User: The target is a DUF4031 domain-containing protein from Gemmatimonadota: MIVMDRENLLAHGWSHVVSTTDDVAELDAFRERVGAPRAALQLANPRWPHLDLKGAPRDRALASSGIIVVERTRDLIRYVRSARAARR

The starting antibody Fv, numbered sequentially along each chain, is: VH: QITLKESGPTLVKPTQTLTLTCTVSGFSLTGYNLHWIRQPPGKALEWLGVITYNSKTAYNAAFMSRLTITKDNSKNQVVLTMNNMDPVDTATYYCARSEFDYDYFDYWGQGTLVTVSS VL: DIQMTQSPSSLSASVGDRVTITCKASQDIGIFLAWYQQKPGKAPKLLIYDASNRFTGVPDRFSGSGYGTDFTFTISSLQPEDIATYFCQQYNSWRTTFGQGTKLEIK

Model: All structures and binding effects here are computed predictions, not experimental results.

User: What does the first step, heavy-chain E99H, F100H, D101G and Y102L, do?

Model: Predicted binding is reduced. Heavy-chain position 99 loses its salt bridge to target Arg47. Heavy-chain His100 still reaches the target's His16 and Trp48 but lacks phenylalanine's contacts with His50, Thr73, Leu76 and Ile77. The other two changes loosen packing against target Arg74, so the blame cannot be assigned.

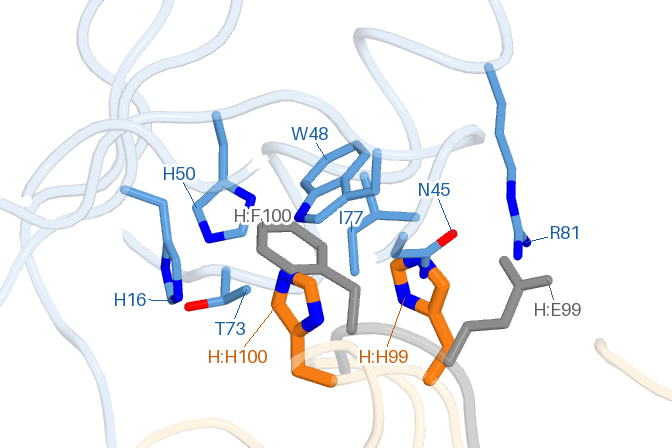
Heavy-chain F100H and E99H near target His16, Trp48 and Ile77, with old side chains gray, new ones orange and target residues blue. Only one of the repeated predictions is pictured each time, with dashes for its possible hydrogen bonds; the text goes by what most predictions agree on, which may be fewer bonds.

User: And heavy-chain Y102K with light-chain I31T?

Model: This is a far poorer predicted binder, with no reliable placement on the target. Heavy-chain Tyr102 lay against target Leu10 and Arg74, and light-chain Ile31 against target Arg78. Those arginines may repel the incoming lysine.

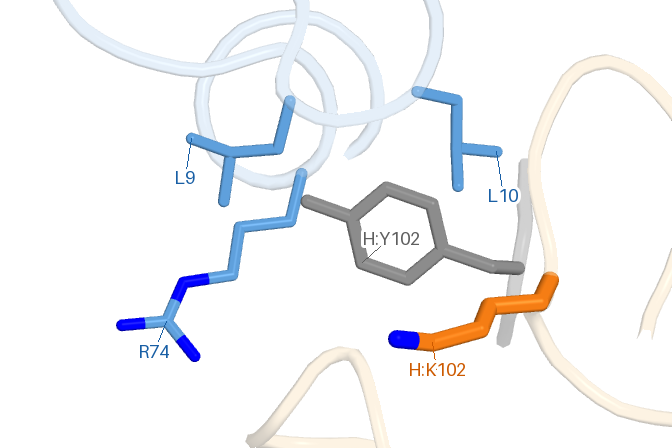
Heavy-chain Y102K beside target Leu10 and Arg74.

User: What about heavy-chain Y32N and F100W?

Model: Predicted binding is essentially unchanged. Heavy-chain Asn32 preserves the hydrogen bond to target Asn45, and the tryptophan still meets target His16, Trp48, His50 and Ile77. A larger aromatic ring apparently fits here.

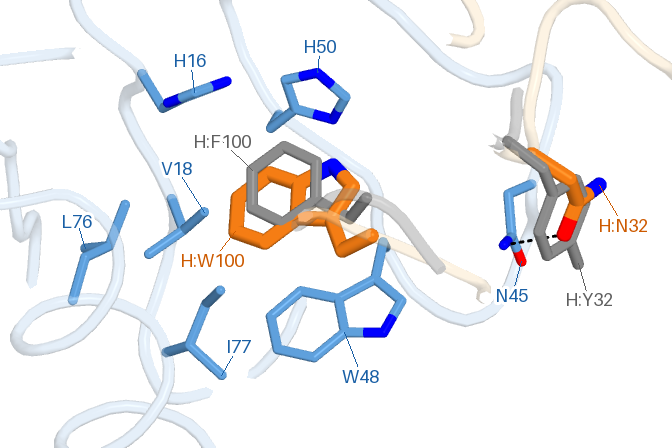
Heavy-chain F100W and Y32N with target Asn45, Trp48 and His50.

User: Heavy-chain K56G and D103I?

Model: The prediction stays about level. Glycine gives up the contact with target Ala11, while heavy-chain Asp103 only grazed target Arg81. A new salt bridge from heavy-chain Asp101 to target Arg74 may offset the losses.

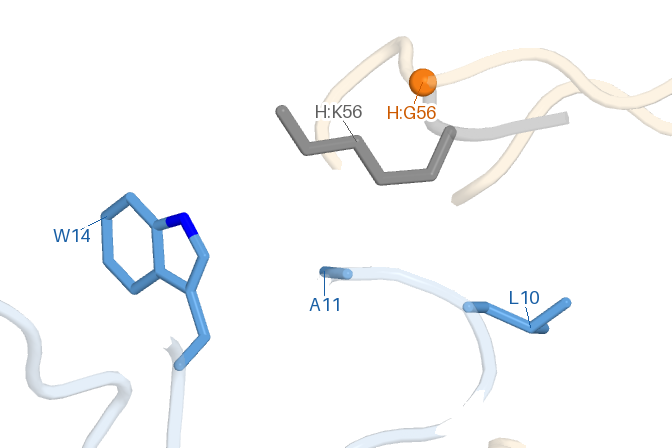
Heavy-chain K56G near target Ala11 and Trp14.

User: How does heavy-chain F100P with light-chain S93L fare?

Model: It is predicted to destabilize the complex greatly, leaving no dependable pose. Light-chain Ser93 hardly touched the target, so the likelier cause is proline, which removes a well-packed aromatic ring and constrains the loop's backbone.

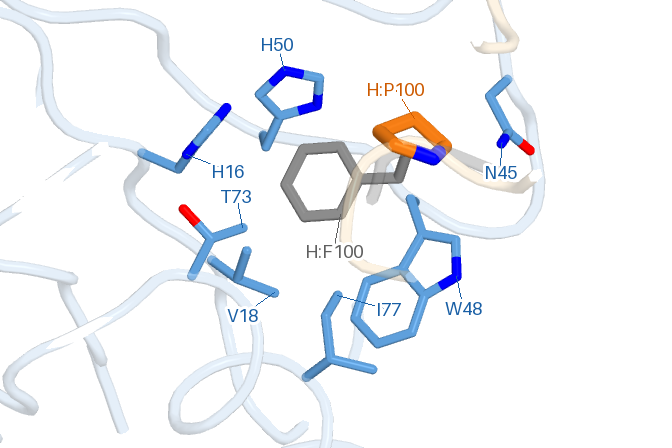
Heavy-chain F100P, laid onto the earlier pose, near target His16, Trp48 and His50.

User: Heavy-chain Y53N with light-chain N92I?

Model: That comes out behind in the prediction. Heavy-chain Tyr53 hydrogen-bonded to target His16, His50 and Asp52, and the shorter asparagine holds none of them. Light-chain Ile92 keeps the backbone hydrogen bond to target Arg74, which points to the missing tyrosine.

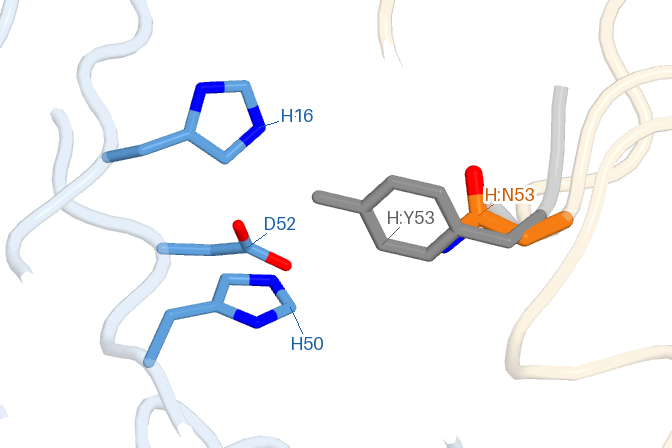
Heavy-chain Y53N facing target His16, His50 and Asp52.

User: What happens with light-chain F32E and Y91E?

Model: Predicted binding is about the same, so the start remains the working design. Light-chain Glu32 forms salt bridges with target Arg72 and Arg78 but also sits near target Asp75, where repulsion may cancel the gain. Light-chain Glu91 retains its backbone bond to target Arg74, while neighbouring Asn92 loses its own.

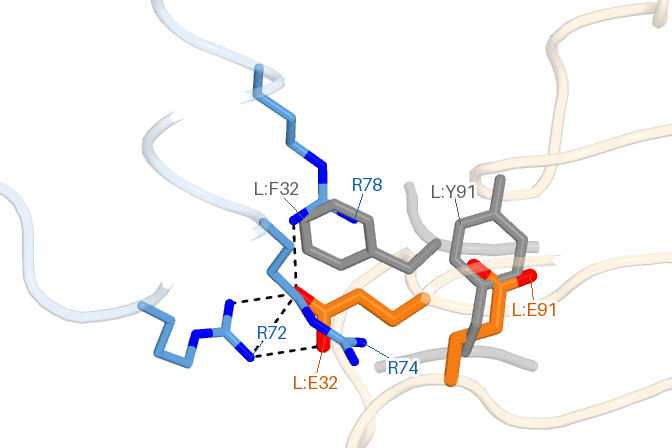
Light-chain F32E and Y91E among target Arg72, Arg74 and Arg78.

User: And heavy-chain K56F with D103Q?

Model: The modelled interface improves, and this becomes the working design. Heavy-chain Phe56 rests against target Trp14 as well as Ala11, while the glutamine makes no lasting contact. Heavy-chain Asp101 gains a salt bridge to target Arg74, but it also did in the neutral K56G step. That suggests the aromatic packing helps, though neither change is isolated.

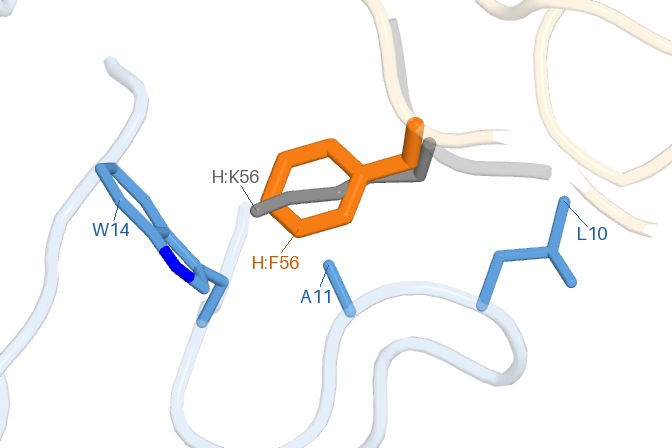
Heavy-chain K56F beside target Ala11 and Trp14.

User: What about heavy-chain F56G and D101P with light-chain N92Y and W94G?

Model: Predicted binding is sharply reduced, and no trustworthy pose emerges. The glycines remove rings beside target Leu10, Ala11 and Trp14, and proline can supply neither aspartate's charge nor its backbone NH near target Arg74. Any of these could contribute.

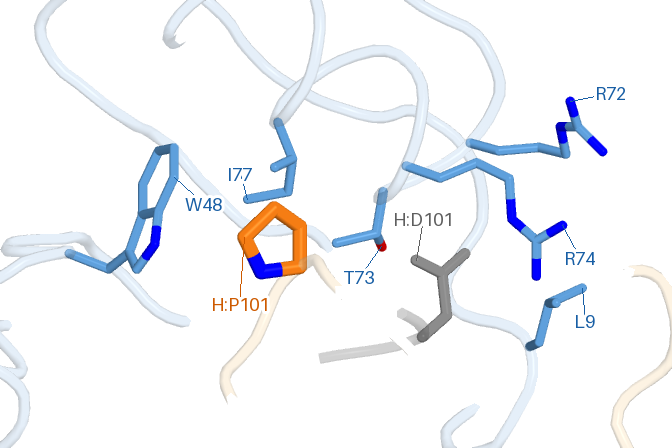
Heavy-chain D101P, laid onto the earlier pose, near target Thr73 and Arg74.

User: Heavy-chain L34V and Y104P?

Model: This pair comes out ahead in the prediction and joins the working design. Direct contacts do not explain it: neither new residue steadily touches the target, and the tyrosine's hydrogen bond to target Arg81 disappears. The loops may settle differently, since heavy-chain Phe56 now reaches target Leu10 and heavy-chain Glu99 lies against target Arg47.

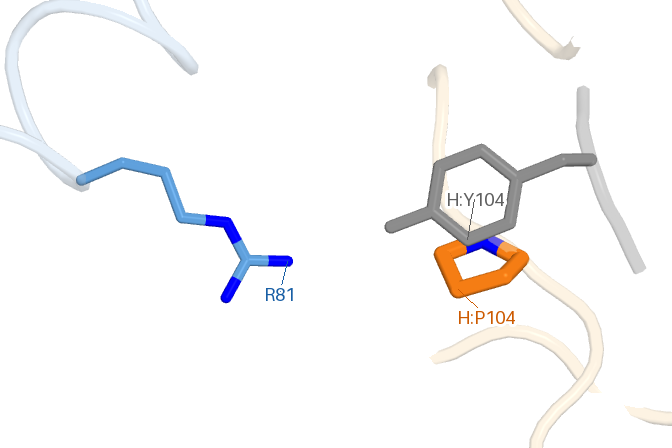
Heavy-chain Y104P near target Arg81.

User: How about heavy-chain F56K and F100P?

Model: The modelled interface deteriorates severely, with no convincing pose. Both phenylalanines supplied packing, but the start tolerated heavy-chain Lys56. Suspicion therefore falls again on proline replacing the ring beside target Trp48.

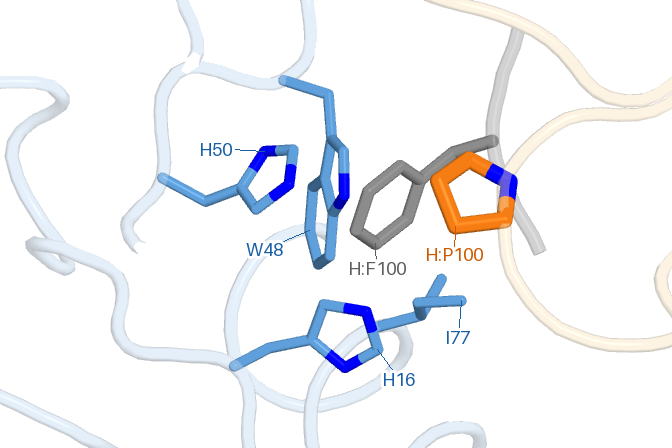
Heavy-chain F100P with target His16, Trp48, His50 and Ile77.

User: Heavy-chain G31Q and T57L with light-chain I29V and Y49F?

Model: This step falls far behind in the prediction. Heavy-chain Gln31 engages target Ala44, and the hydrogen bonds from heavy-chain positions 31 and 32 to target Asn45 vanish. The other three sites only brushed the target, so losing glycine may be responsible, although effects within the antibody remain possible.

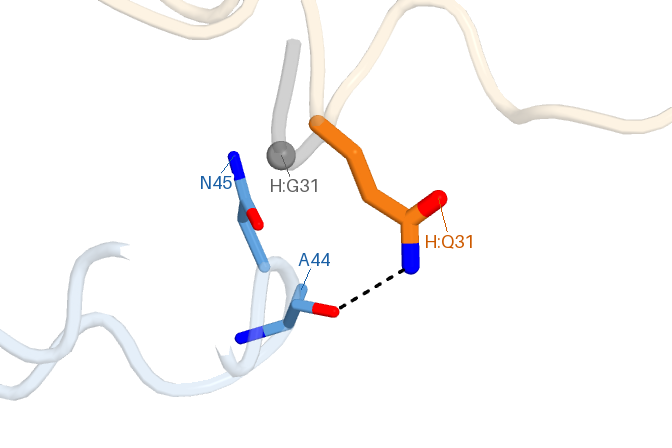
Heavy-chain G31Q beside target Ala44 and Asn45.

User: What do heavy-chain Y53H and F100W do?

Model: They make a much poorer predicted binder, which the contacts hardly explain. The histidine still bonds to target His50 and Asp52, and the tryptophan keeps phenylalanine's partners, though heavy-chain Glu99 loses a hydrogen bond to target Trp48. F100W was tolerated earlier, so Y53H or the altered context may be the cause.

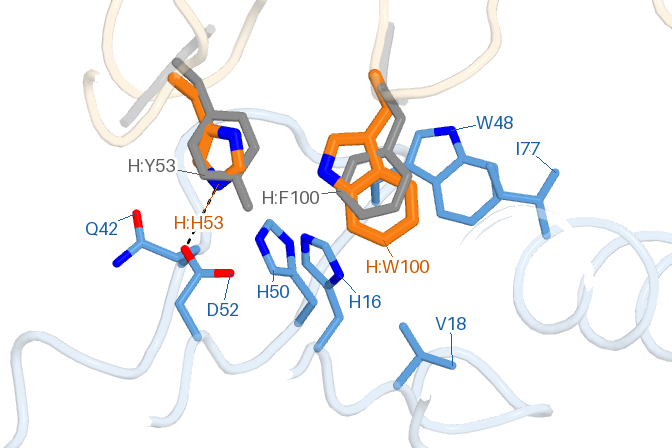
Heavy-chain F100W and Y53H near target Trp48, His50 and Asp52.

User: And heavy-chain F56G with light-chain W94G?

Model: Predicted binding is greatly reduced. The phenylalanine covered target Leu10, Ala11 and Trp14, the tryptophan also met Leu10, and neither glycine maintains contact. Heavy-chain Gly56 was tolerated while light-chain Trp94 remained, so leaving this hydrophobic patch without either ring is plausibly what costs so much.

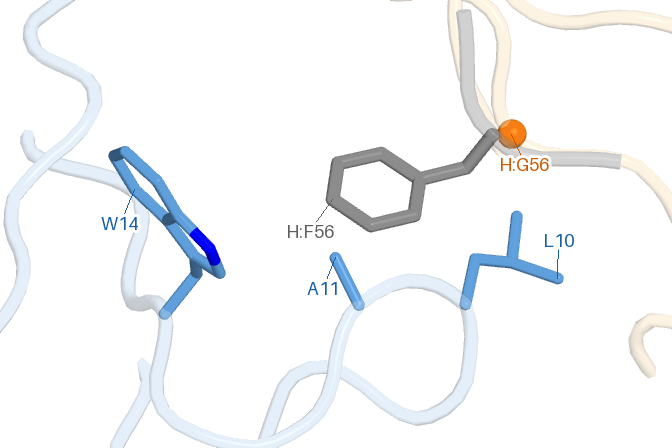
Heavy-chain F56G near target Leu10, Ala11 and Trp14.

User: What about light-chain G30W, I31D, N92D and W94Y?

Model: These changes are predicted to stabilize the complex, and all enter the working design. Light-chain Asp31 forms salt bridges with target Arg78 and Arg81, and light-chain Asp92 adds one with target Arg74 while keeping its backbone bond. The new tryptophan lies against target Arg78, and the tyrosine against target Leu9 and Leu10. Acidic side chains seem to suit this arginine-rich helix, but no single change can take the credit.

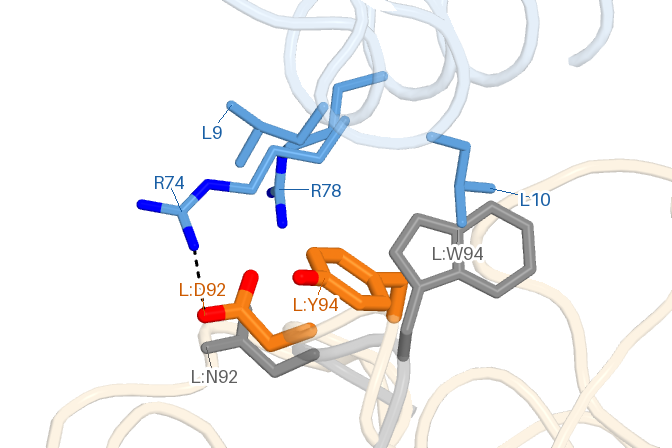
Light-chain N92D and W94Y with target Leu9, Leu10 and Arg74.

User: Heavy-chain G31S and Y32L?

Model: The modelled interface deteriorates. Serine touches target Ala44 and leucine still touches target Asn45, but both hydrogen bonds to Asn45 are gone. The step containing G31Q lost them too, suggesting that they matter.

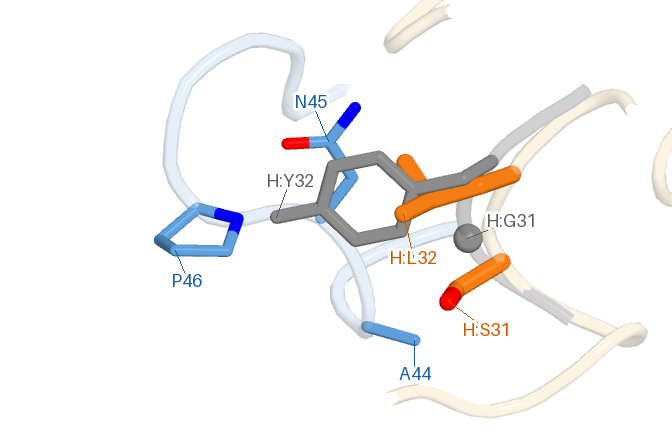
Heavy-chain Y32L and G31S beside target Ala44, Asn45 and Pro46.

User: Which design is best overall?

Model: The one carrying heavy-chain L34V, K56F, D103Q and Y104P with light-chain G30W, I31D, N92D and W94Y. It is a far better predicted binder than the start, with a confidently modelled interface: VH: QITLKESGPTLVKPTQTLTLTCTVSGFSLTGYNVHWIRQPPGKALEWLGVITYNSFTAYNAAFMSRLTITKDNSKNQVVLTMNNMDPVDTATYYCARSEFDYQPFDYWGQGTLVTVSS VL: DIQMTQSPSSLSASVGDRVTITCKASQDIWDFLAWYQQKPGKAPKLLIYDASNRFTGVPDRFSGSGYGTDFTFTISSLQPEDIATYFCQQYDSYRTTFGQGTKLEIK

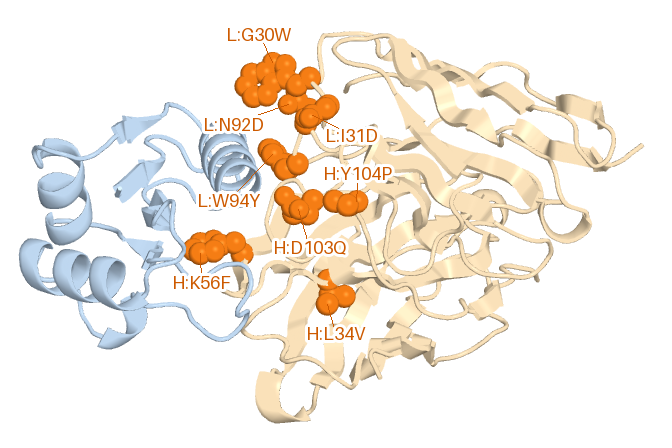
The whole final complex, with the target pale blue, the binder pale orange and side chains that differ from the start as orange spheres.

User: What does this target want from a binder?

Model: The predictions favor aromatic packing combined with acidic partners for the target's arginines, though grouped changes make each preference an inference. Heavy-chain Phe100 sits against target His16, Trp48, His50 and Ile77, and heavy-chain Tyr53 adds hydrogen bonds around target Asp52. Rings at heavy-chain 56 and light-chain 94 cover the target patch from Leu9 to Trp14, while heavy-chain Gly31 and Tyr32 hold target Asn45.

Light-chain aspartates at 31, 50 and 92 pair with the target helix bearing Arg74, Arg78 and Arg81, and heavy-chain Glu99 pairs with target Arg47. On the heavy chain, the predictions disfavor proline at 100, lysine in place of Tyr102, shorter residues at 53 and a side chain at 31. They also disfavor stripping the rings from heavy-chain 56 and light-chain 94 together.